# Mutations in a minibinder against the protease Prp

The target is the ribosomal processing cysteine protease Prp from Acholeplasmataceae.

Target sequence: MIQYRFHKDNGTIQNVHVEGHALFGAHGTDIVCSAVSTALIMTANAIEILGFKKQFKVKIESGFFELNVIKSNDTIEGLLKNLEYTMNELETQYKTYIKNQKEG

Starting binder sequence: SSEEEEEREARRRFERLLREMSPEDAEFLARIARRNPILIEMIGADPELREAARRVVREARRRRGGGSSGEALAQLLLERAILRVLRRRQ

This is the structural model for those sequences.
């Protein structure tokens, strides 16, 4: 089970939290977990390579991803909204594997 | 184990993809994969993702160039390709 949450302040994403036993796990695991792990890493990489490394913090550990926005801009928000879209699409397709924690 | 062999084969197929691309396209994809190694195994293991990677690299470079903007676009397009492959497996 992967659980994810996007925390917003005035409609702007401030924090992304994703957890799951197989997240960032061993090779040959569930392709759904690989797709989630890949999307999370690609989003963080895109923010960094576009020059905004100092405007966010990311923590990645086995089974855990957290991203906190320090100073947002339109590019960071667009990339995080795209990540939210991707996670919501994956949740729809894999309801037994992925759950949105809307209140957490 | 057979899982380790599958990973080695996926990695070999990813490397072959790079050799089949132009040097510029290969370096562009390699930069993206170095920052996200999960992509090596995903693309290497799936022929639809290998074909998508060729198209994504060429489109991103054409639209945004071979620098950071192009890499960011390519990552987003790869994400969409992964979603499409997963939907077909449903």
């Amino acid at each position: 089970m992967i659980q994810y949450r996007f925390h917003k302040d005035n409609g702007t994403i401030q924090n992304v939290h994703v957890e799951g036993h197989a997240l960032f796990g061993a090779h040959g695991t569930d392709i759904v977990c690989s797709a989630v792990s890949t999307a999370l890493i690609m989003t963080a990489n895109a923010i960094e390579i576009l020059g905004f490394k100092k405007q966010f913090k990311v923590k990645i550990e086995s089974g855990f991803f957290e991203l906190n926005v320090i100073k947002s801009n339109d590019t960071i928000e667009g990339l995080l909204k795209n990540l939210e879209y991707t996670m919501n699409e994956l949740e729809t397709q894999y309801k037994t594997y992925i759950k949105n924690q809307k209140e957490g | 184990s057979s899982e380790e062999e599958e990973e080695r084969e996926a990695r070999r197929r990813f490397e072959r993809l790079l050799r089949e691309m132009s040097p510029e396209d290969a370096e562009f994809l390699a930069r993206i994969a170095r920052r996200n190694p999960i992509l090596i195994e995903m693309i290497g293991a799936d022929p639809e993702l290998r074909e998508a990677a060729r198209r994504v690299v060429r489109e991103a470079r054409r639209r945004r160039g071979g620098g950071s903007s192009g890499e960011a676009l390519a990552q987003l397009l790869l994400e969409r390709a992964i979603l499409r492959v997963l939907r077909r497996r449903q």

All structures and outcomes here are computed predictions, and none has been confirmed by experiment.

## Variant 1: Q75D and E79I

Both mutations fall in helix 5 of the starting binder. Gln75 rests against the target's Met42, while Glu79 contacts target residues Ala39, Met42 and Thr86 and hydrogen-bonds to Asn82 and Thr86.

Predicted binding is much weaker, and the starting design is kept. No reliable complex emerges. Aspartate may put a charge too near the nonpolar methionine, but the effects of the paired mutations cannot be separated here.

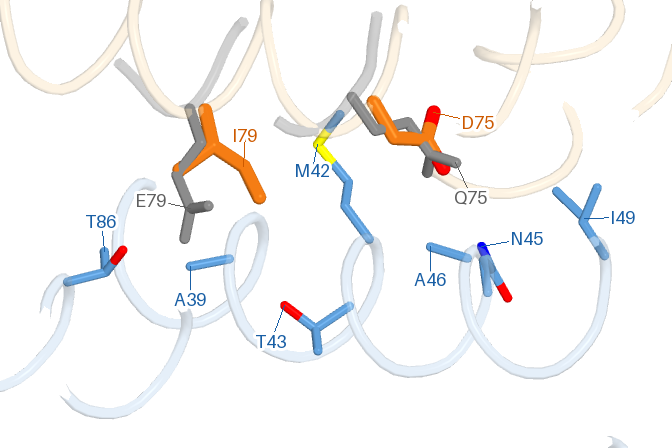
Q75D and E79I, with old side chains in gray, new ones in orange and target residues, including Ala39, Met42 and Thr86, in blue. Here and below, any dashes link polar atoms that lie close in one sampled model; the description keeps to bonds found in a majority of the models.

## Variant 2: L76M

Leu76, in binder helix 5, lies against the target's Leu79. Methionine keeps the position hydrophobic but is unbranched and more flexible.

The mutation reduces predicted binding and is set aside. Met76 still meets target Leu79 and also reaches Asn82. No partner is lost, so the contacts offer no clear explanation.

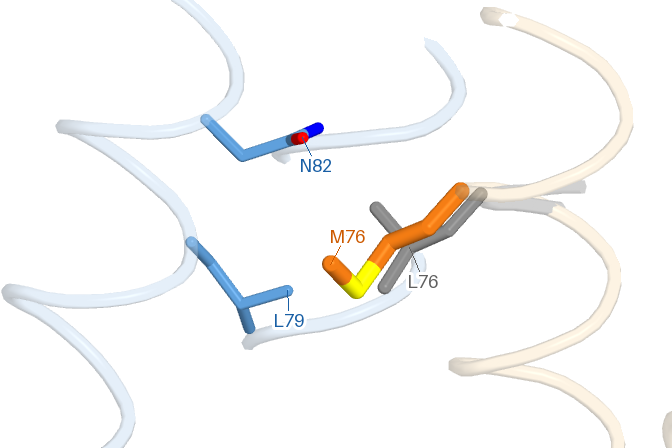
L76M beside the target's Leu79 and Asn82.

## Variant 3: E79V

A small, branched valine replaces the binder's Glu79, which combines packing against target Ala39, Met42 and Thr86 with hydrogen bonds to Asn82 and Thr86.

Predicted binding is greatly reduced relative to the start, and the binder cannot be placed with confidence. Valine's side chain cannot form those hydrogen bonds, and in this sequence it may supply too little packing to compensate.

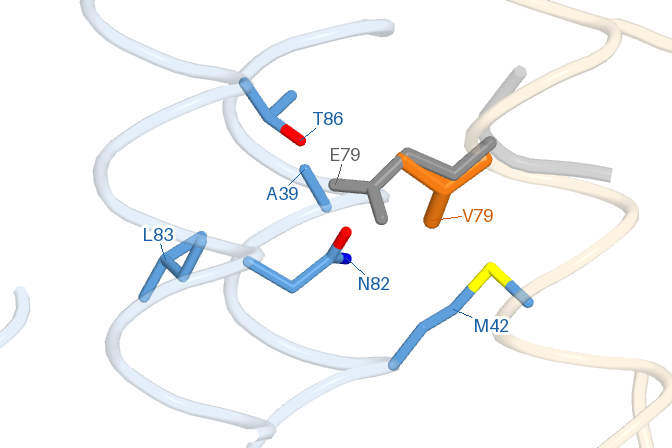
E79V among target residues Ala39, Met42, Asn82 and Thr86.

## Variant 4: I38Q and I82K

The binder's Ile38, in helix 3, touches target Ser37, and its Ile82, in helix 5, touches Ala35 on the same target helix. They become polar glutamine and positively charged lysine.

The result is far weaker predicted binding, so both isoleucines stay. There is no dependable bound structure to inspect. Burying a lysine against alanine's methyl group would plausibly be costly, although either mutation could be responsible.

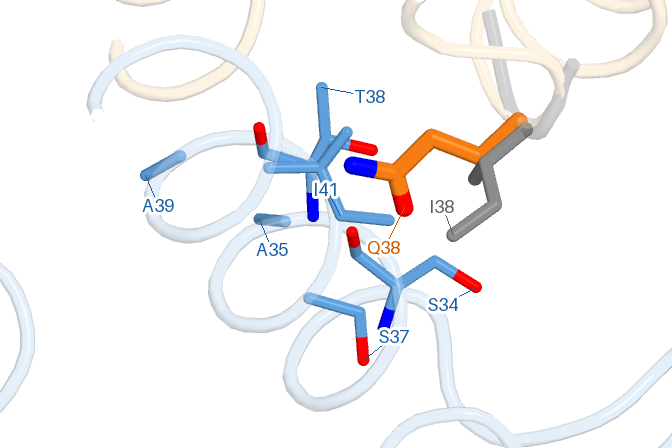
I38Q, overlaid on the earlier design's pose, near target Ser34, Ser37, Thr38 and Ile41.

## Variant 5: Q75L

Gln75 in binder helix 5 leans on the target's Met42. Leucine offers a similar volume without the amide.

Compared with the start, predicted binding is much weaker, and the docking is uncertain. Leucine normally suits a methionine neighbor, so this contact does not explain the loss. Glutamine's shape or polar tip may matter.

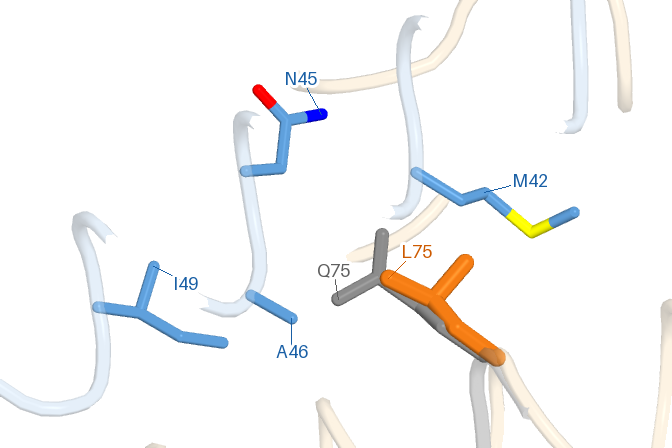
Q75L, superimposed on the earlier pose, with target Met42, Asn45, Ala46 and Ile49.

## Variant 6: Q75T

The same binder glutamine, in contact with target Met42, now becomes threonine, which is polar but shorter and branched next to the backbone.

Predicted binding is sharply reduced, and Gln75 is retained. No convincing complex forms in the prediction. Polarity alone appears insufficient, perhaps because the position also needs glutamine's reach or its greater ease in a helix.

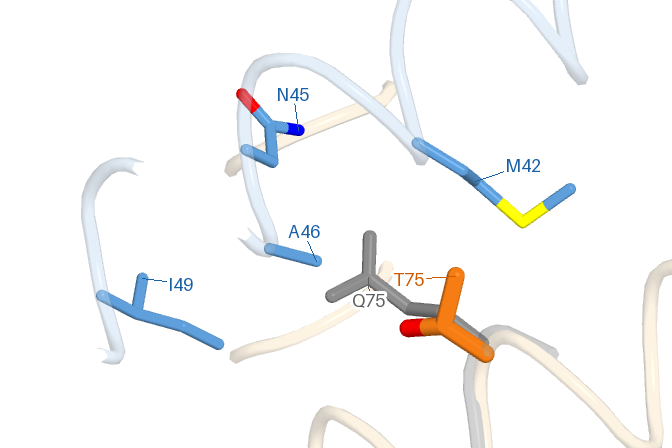
Q75T, placed on the earlier pose, with target Met42, Asn45, Ala46 and Ile49.

## Variant 7: R35Y

Arg35, in binder helix 2, forms a salt bridge with the target's Glu48, touches its Ile49 and has a backbone hydrogen bond with its Asn45. Tyrosine substitutes a neutral aromatic ring.

This leaves predicted binding far weaker, and the start remains the best design so far. The variant has no well-defined binding position. A likely cause is the loss of the positive charge that pairs with target Glu48.

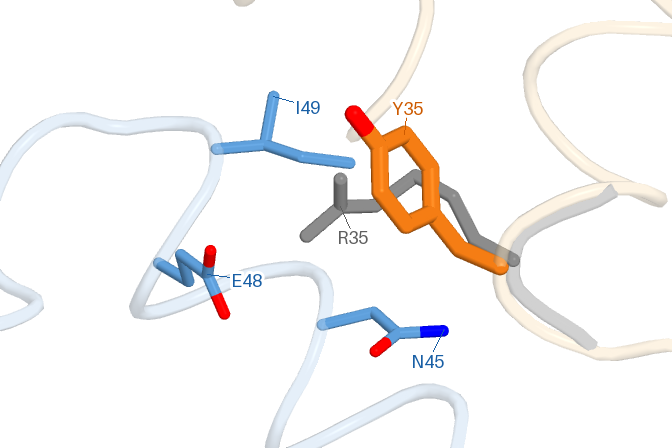
R35Y facing the target's Asn45, Glu48 and Ile49.

## Variant 8: S69E

Ser69, in binder helix 5, only grazes the target's Leu50. Glutamate adds length and a negative charge.

Predicted binding is improved, and S69E is carried forward in the best design so far. Glu69 makes equally marginal contact with target Leu50, so the interface does not account for the gain. One possibility is that glutamate, which favors helices more than serine does, steadies this part of the binder.

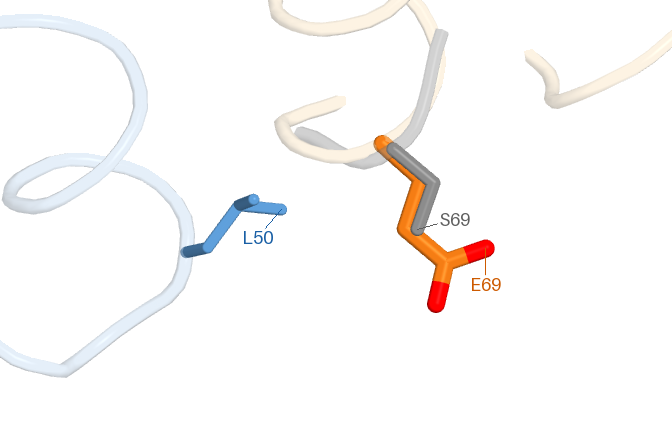
S69E near the target's Leu50.

## Variant 9: S68P and E79I

In binder helix 5, Ser68 touches the target's Ile49 and hydrogen-bonds to its backbone. Glu79 now lies against target Ala39 and Met42, with hydrogen bonds to Asn82 and Thr86. Both replacements are nonpolar.

Together they give stronger predicted binding and join S69E in the best design so far. Pro68 rests on target Ile49, and Ile79 sits against target Ala39, Met42 and Thr86, without the former hydrogen bonds. Elsewhere, binder Glu71 reaches target Ile49, and binder Leu78 reaches target Met42. The binder's Arg35 gains a hydrogen bond to target Asn45 but leaves Ile49, while its Ile38 leaves target Ser37.

Isoleucine may fill this largely nonpolar patch better than valine, and proline may stiffen the beginning of the helix. Neither can be credited alone. E79I also appears in variant 1, which suggests that the accompanying mutations matter.

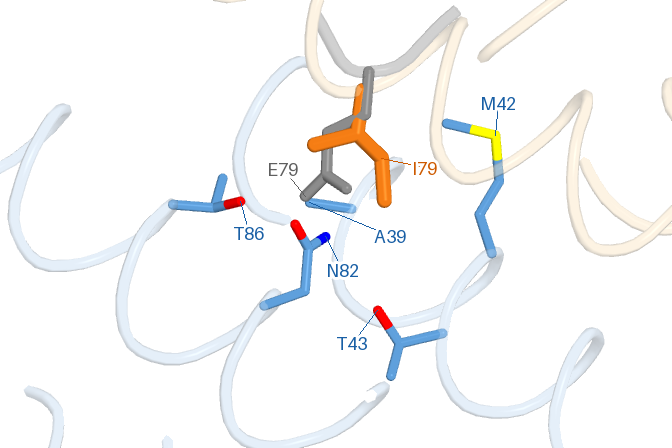
E79I among target residues Ala39, Met42, Asn82 and Thr86.

## Variant 10: L39V

Leu39, in binder helix 3, spans the target's Thr38 and Met42, which lie a helical turn apart. Valine is one carbon smaller.

Predicted binding is reduced, so leucine stays. Val39 keeps target Thr38 but loses Met42, while binder Ala72 picks up target Ala46. The shorter side chain probably cannot cover the same surface.

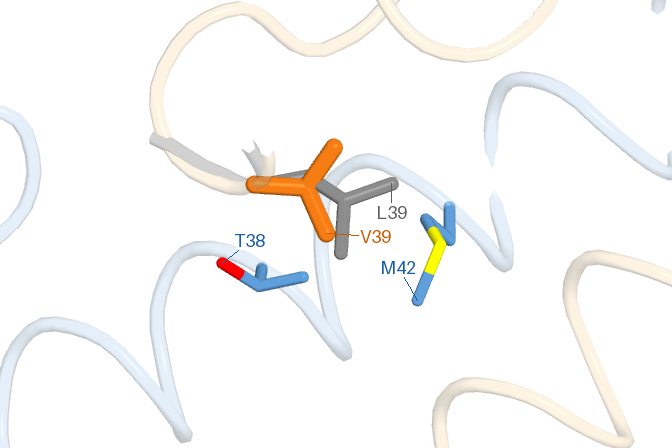
L39V with the target's Thr38 and Met42.

## Variant 11: E6D

Glu6, in binder helix 1, just brushes Thr29 in a target loop. Aspartate keeps the charge on a shorter side chain.

Predicted binding is essentially unchanged, and the mutation is not adopted. Asp6 has no consistent target partner, suggesting that the original glancing contact contributes little.

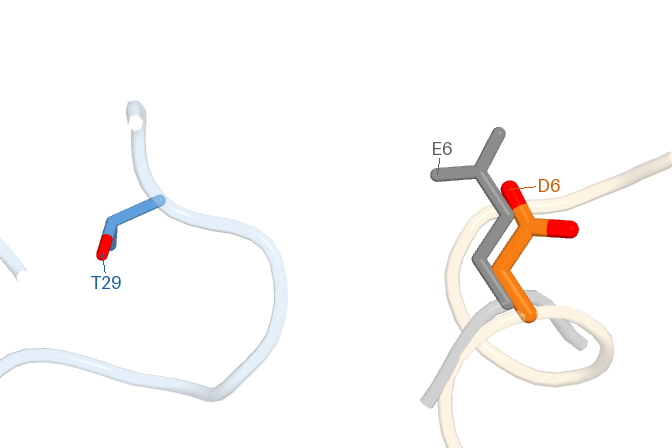
E6D near the target's Thr29.

## Variant 12: A72W and Q90H

Ala72, in binder helix 5, sits against target Leu50 and becomes a bulky tryptophan. Gln90, at the binder's C-terminus, only skims target Gln93 and Tyr94 in the best design so far and becomes histidine.

With this pair, predicted binding is greatly reduced, and neither mutation is kept. The modelled complex is unreliable. Tryptophan may be too large to fit between the helices, although a contribution from Q90H cannot be excluded.

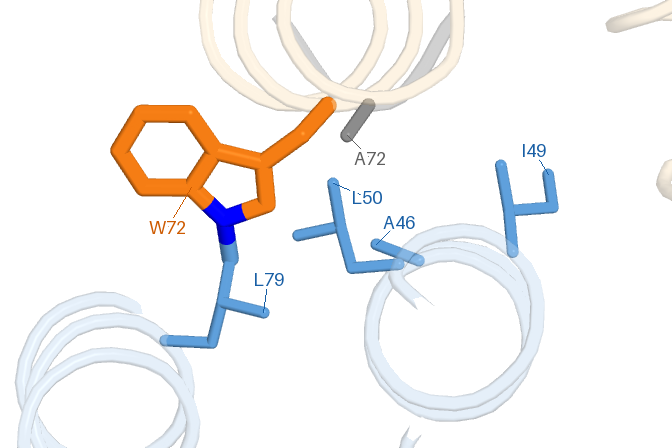
A72W with target residues Ala46, Ile49, Leu50 and Leu79.

## Variant 13: Q75R

The binder's Gln75 still contacts the target's Met42. Arginine preserves an unbranched stem but ends in a larger, positively charged group.

Predicted binding is far weaker, with no trustworthy placement of the binder, so glutamine remains. Alongside the leucine and threonine results, this suggests that the site prefers glutamine's particular combination of length and neutral polarity.

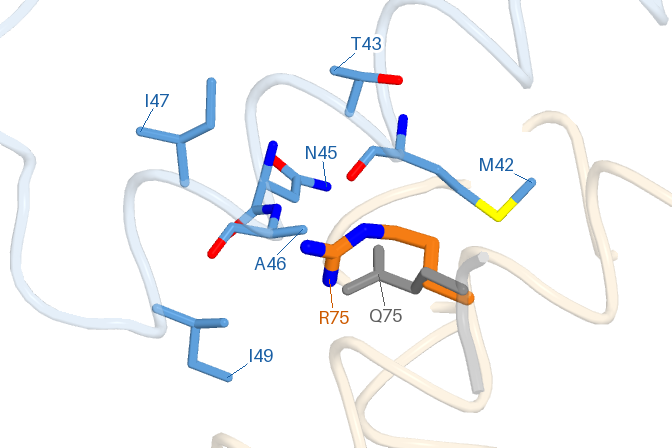
Q75R, overlaid on the earlier pose, near target Met42, Asn45, Ala46 and Ile49.

## Variant 14: A72T

The binder's Ala72, whose partner is target Leu50, is enlarged modestly to threonine.

Weaker predicted binding follows, and alanine is kept. Thr72 touches target Ala46 as well as Leu50, while binder Arg35 regains target Ile49 and loses a hydrogen bond to Asn45. The added bulk may nudge the binder out of position, a reminder that a new local contact can come at a cost elsewhere.

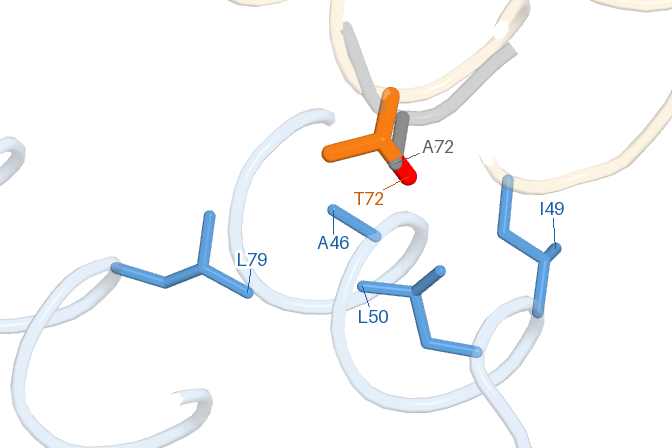
A72T with target residues Ala46, Ile49, Leu50 and Leu79.

## Variant 15: R35L

The binder's Arg35 now lies against target Asn45, hydrogen-bonds to it through backbone and side chain, and maintains the salt bridge to target Glu48. Leucine is shorter and nonpolar.

The substitution greatly reduces predicted binding and is dropped. No credible complex is obtained. As with tyrosine, the probable problem is a side chain that cannot reproduce arginine's charged and polar interactions.

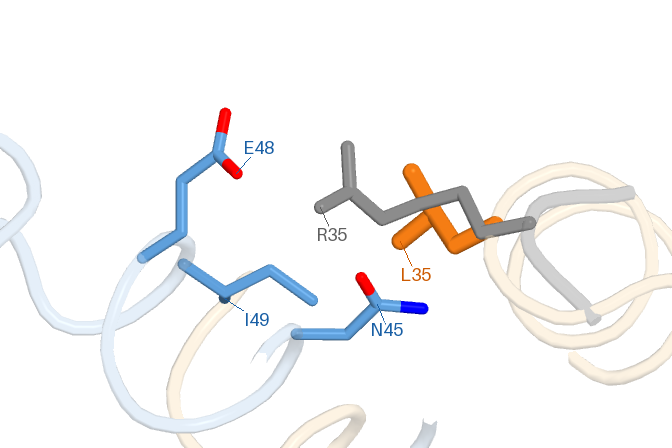
R35L facing the target's Asn45, Glu48 and Ile49.

## Variant 16: L76M

Methionine replaces Leu76 in a binder that now carries S68P, S69E and E79I. Here the leucine touches both Leu79 and Asn82 of the target.

Predicted binding is improved, making this the best design so far. Met76 contacts only target Leu79. The same mutation reduces predicted binding in variant 2, so its effect depends on the surrounding sequence. In both comparisons, the favored residue is the one that stays off target Asn82. Perhaps the nearby binder Ile79 changes how methionine settles, but the contacts do not establish a cause.

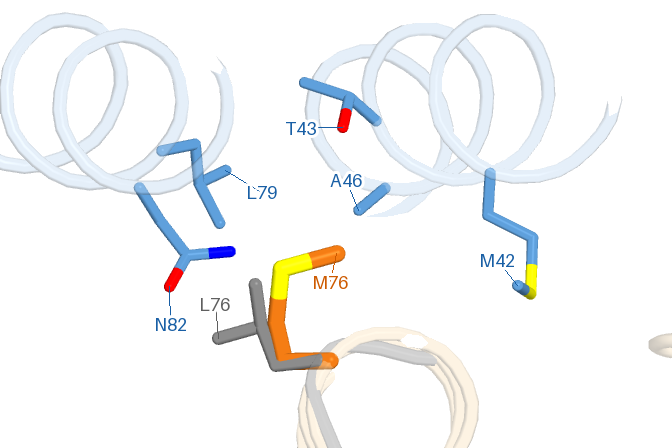
L76M among target residues Met42, Ala46, Leu79 and Asn82.

## Variant 17: R35L and E69F

The binder's Arg35 engages target Asn45 and Glu48, whereas its Glu69 makes only faint contact with target Leu50. Both charged side chains become hydrophobic.

Predicted binding is much weaker, and the pair is discarded. The binder has no reliable bound position. R35L alone produces a large loss in variant 15 and is probably sufficient here. Phenylalanine does not rescue it, and its own effect is unknown.

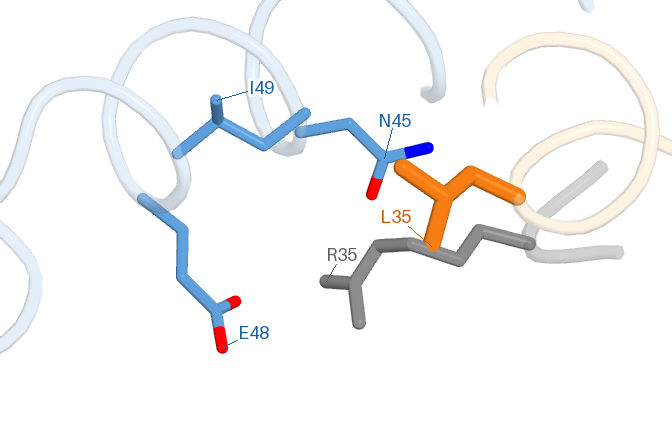
R35L in the paired variant, with target Asn45, Glu48 and Ile49.

## The final design

The best design overall is variant 16, which carries S68P, S69E, L76M and E79I. Its predicted binding is much stronger than that of the start, and its interface is modelled with confidence.

Final sequence: SSEEEEEREARRRFERLLREMSPEDAEFLARIARRNPILIEMIGADPELREAARRVVREARRRRGGGPEGEALAQMLLIRAILRVLRRRQ

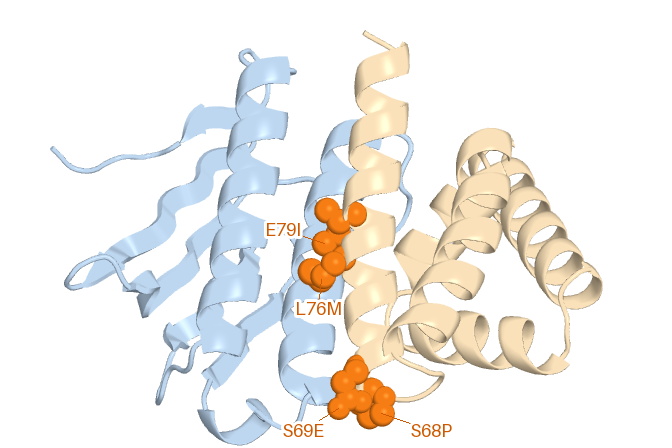
The whole final complex, with the target in pale blue, the binder in pale orange and side chains that differ from the start as orange spheres.

## What this target wants from a binder

The predictions favor closely fitted, mostly hydrophobic packing around the target's Met42, supplied by binder Leu39, Leu78 and Ile79 together with Gln75. Position 39 prefers leucine's reach to valine's, and position 75 prefers glutamine to every replacement tried. Ile79 is favored in the company of Pro68 and Glu69, and Met76 helps once those are present.

Near the target's Asn45 and Glu48, the predictions favor a long, positively charged hydrogen-bond donor, the binder's Arg35. Against target Leu50, they favor the small Ala72.

Further along the modelled interface, the binder's Met42 and Ile82 cover target Ala35, its Leu83 meets target Thr86 and Leu90, and its Leu86 meets target Ile31 and Tyr94. Binder Arg87 forms a salt bridge with target Glu89, and binder Gln90 hydrogen-bonds to target Tyr94. None of these positions is varied alone, so their individual importance is less certain.

The predictions argue against removing the charge at binder position 35, shortening 39, enlarging 72 or replacing Gln75, and against making 38 and 82 polar together. Added hydrophobicity appears to help only where its shape suits both the target and the neighboring binder residues.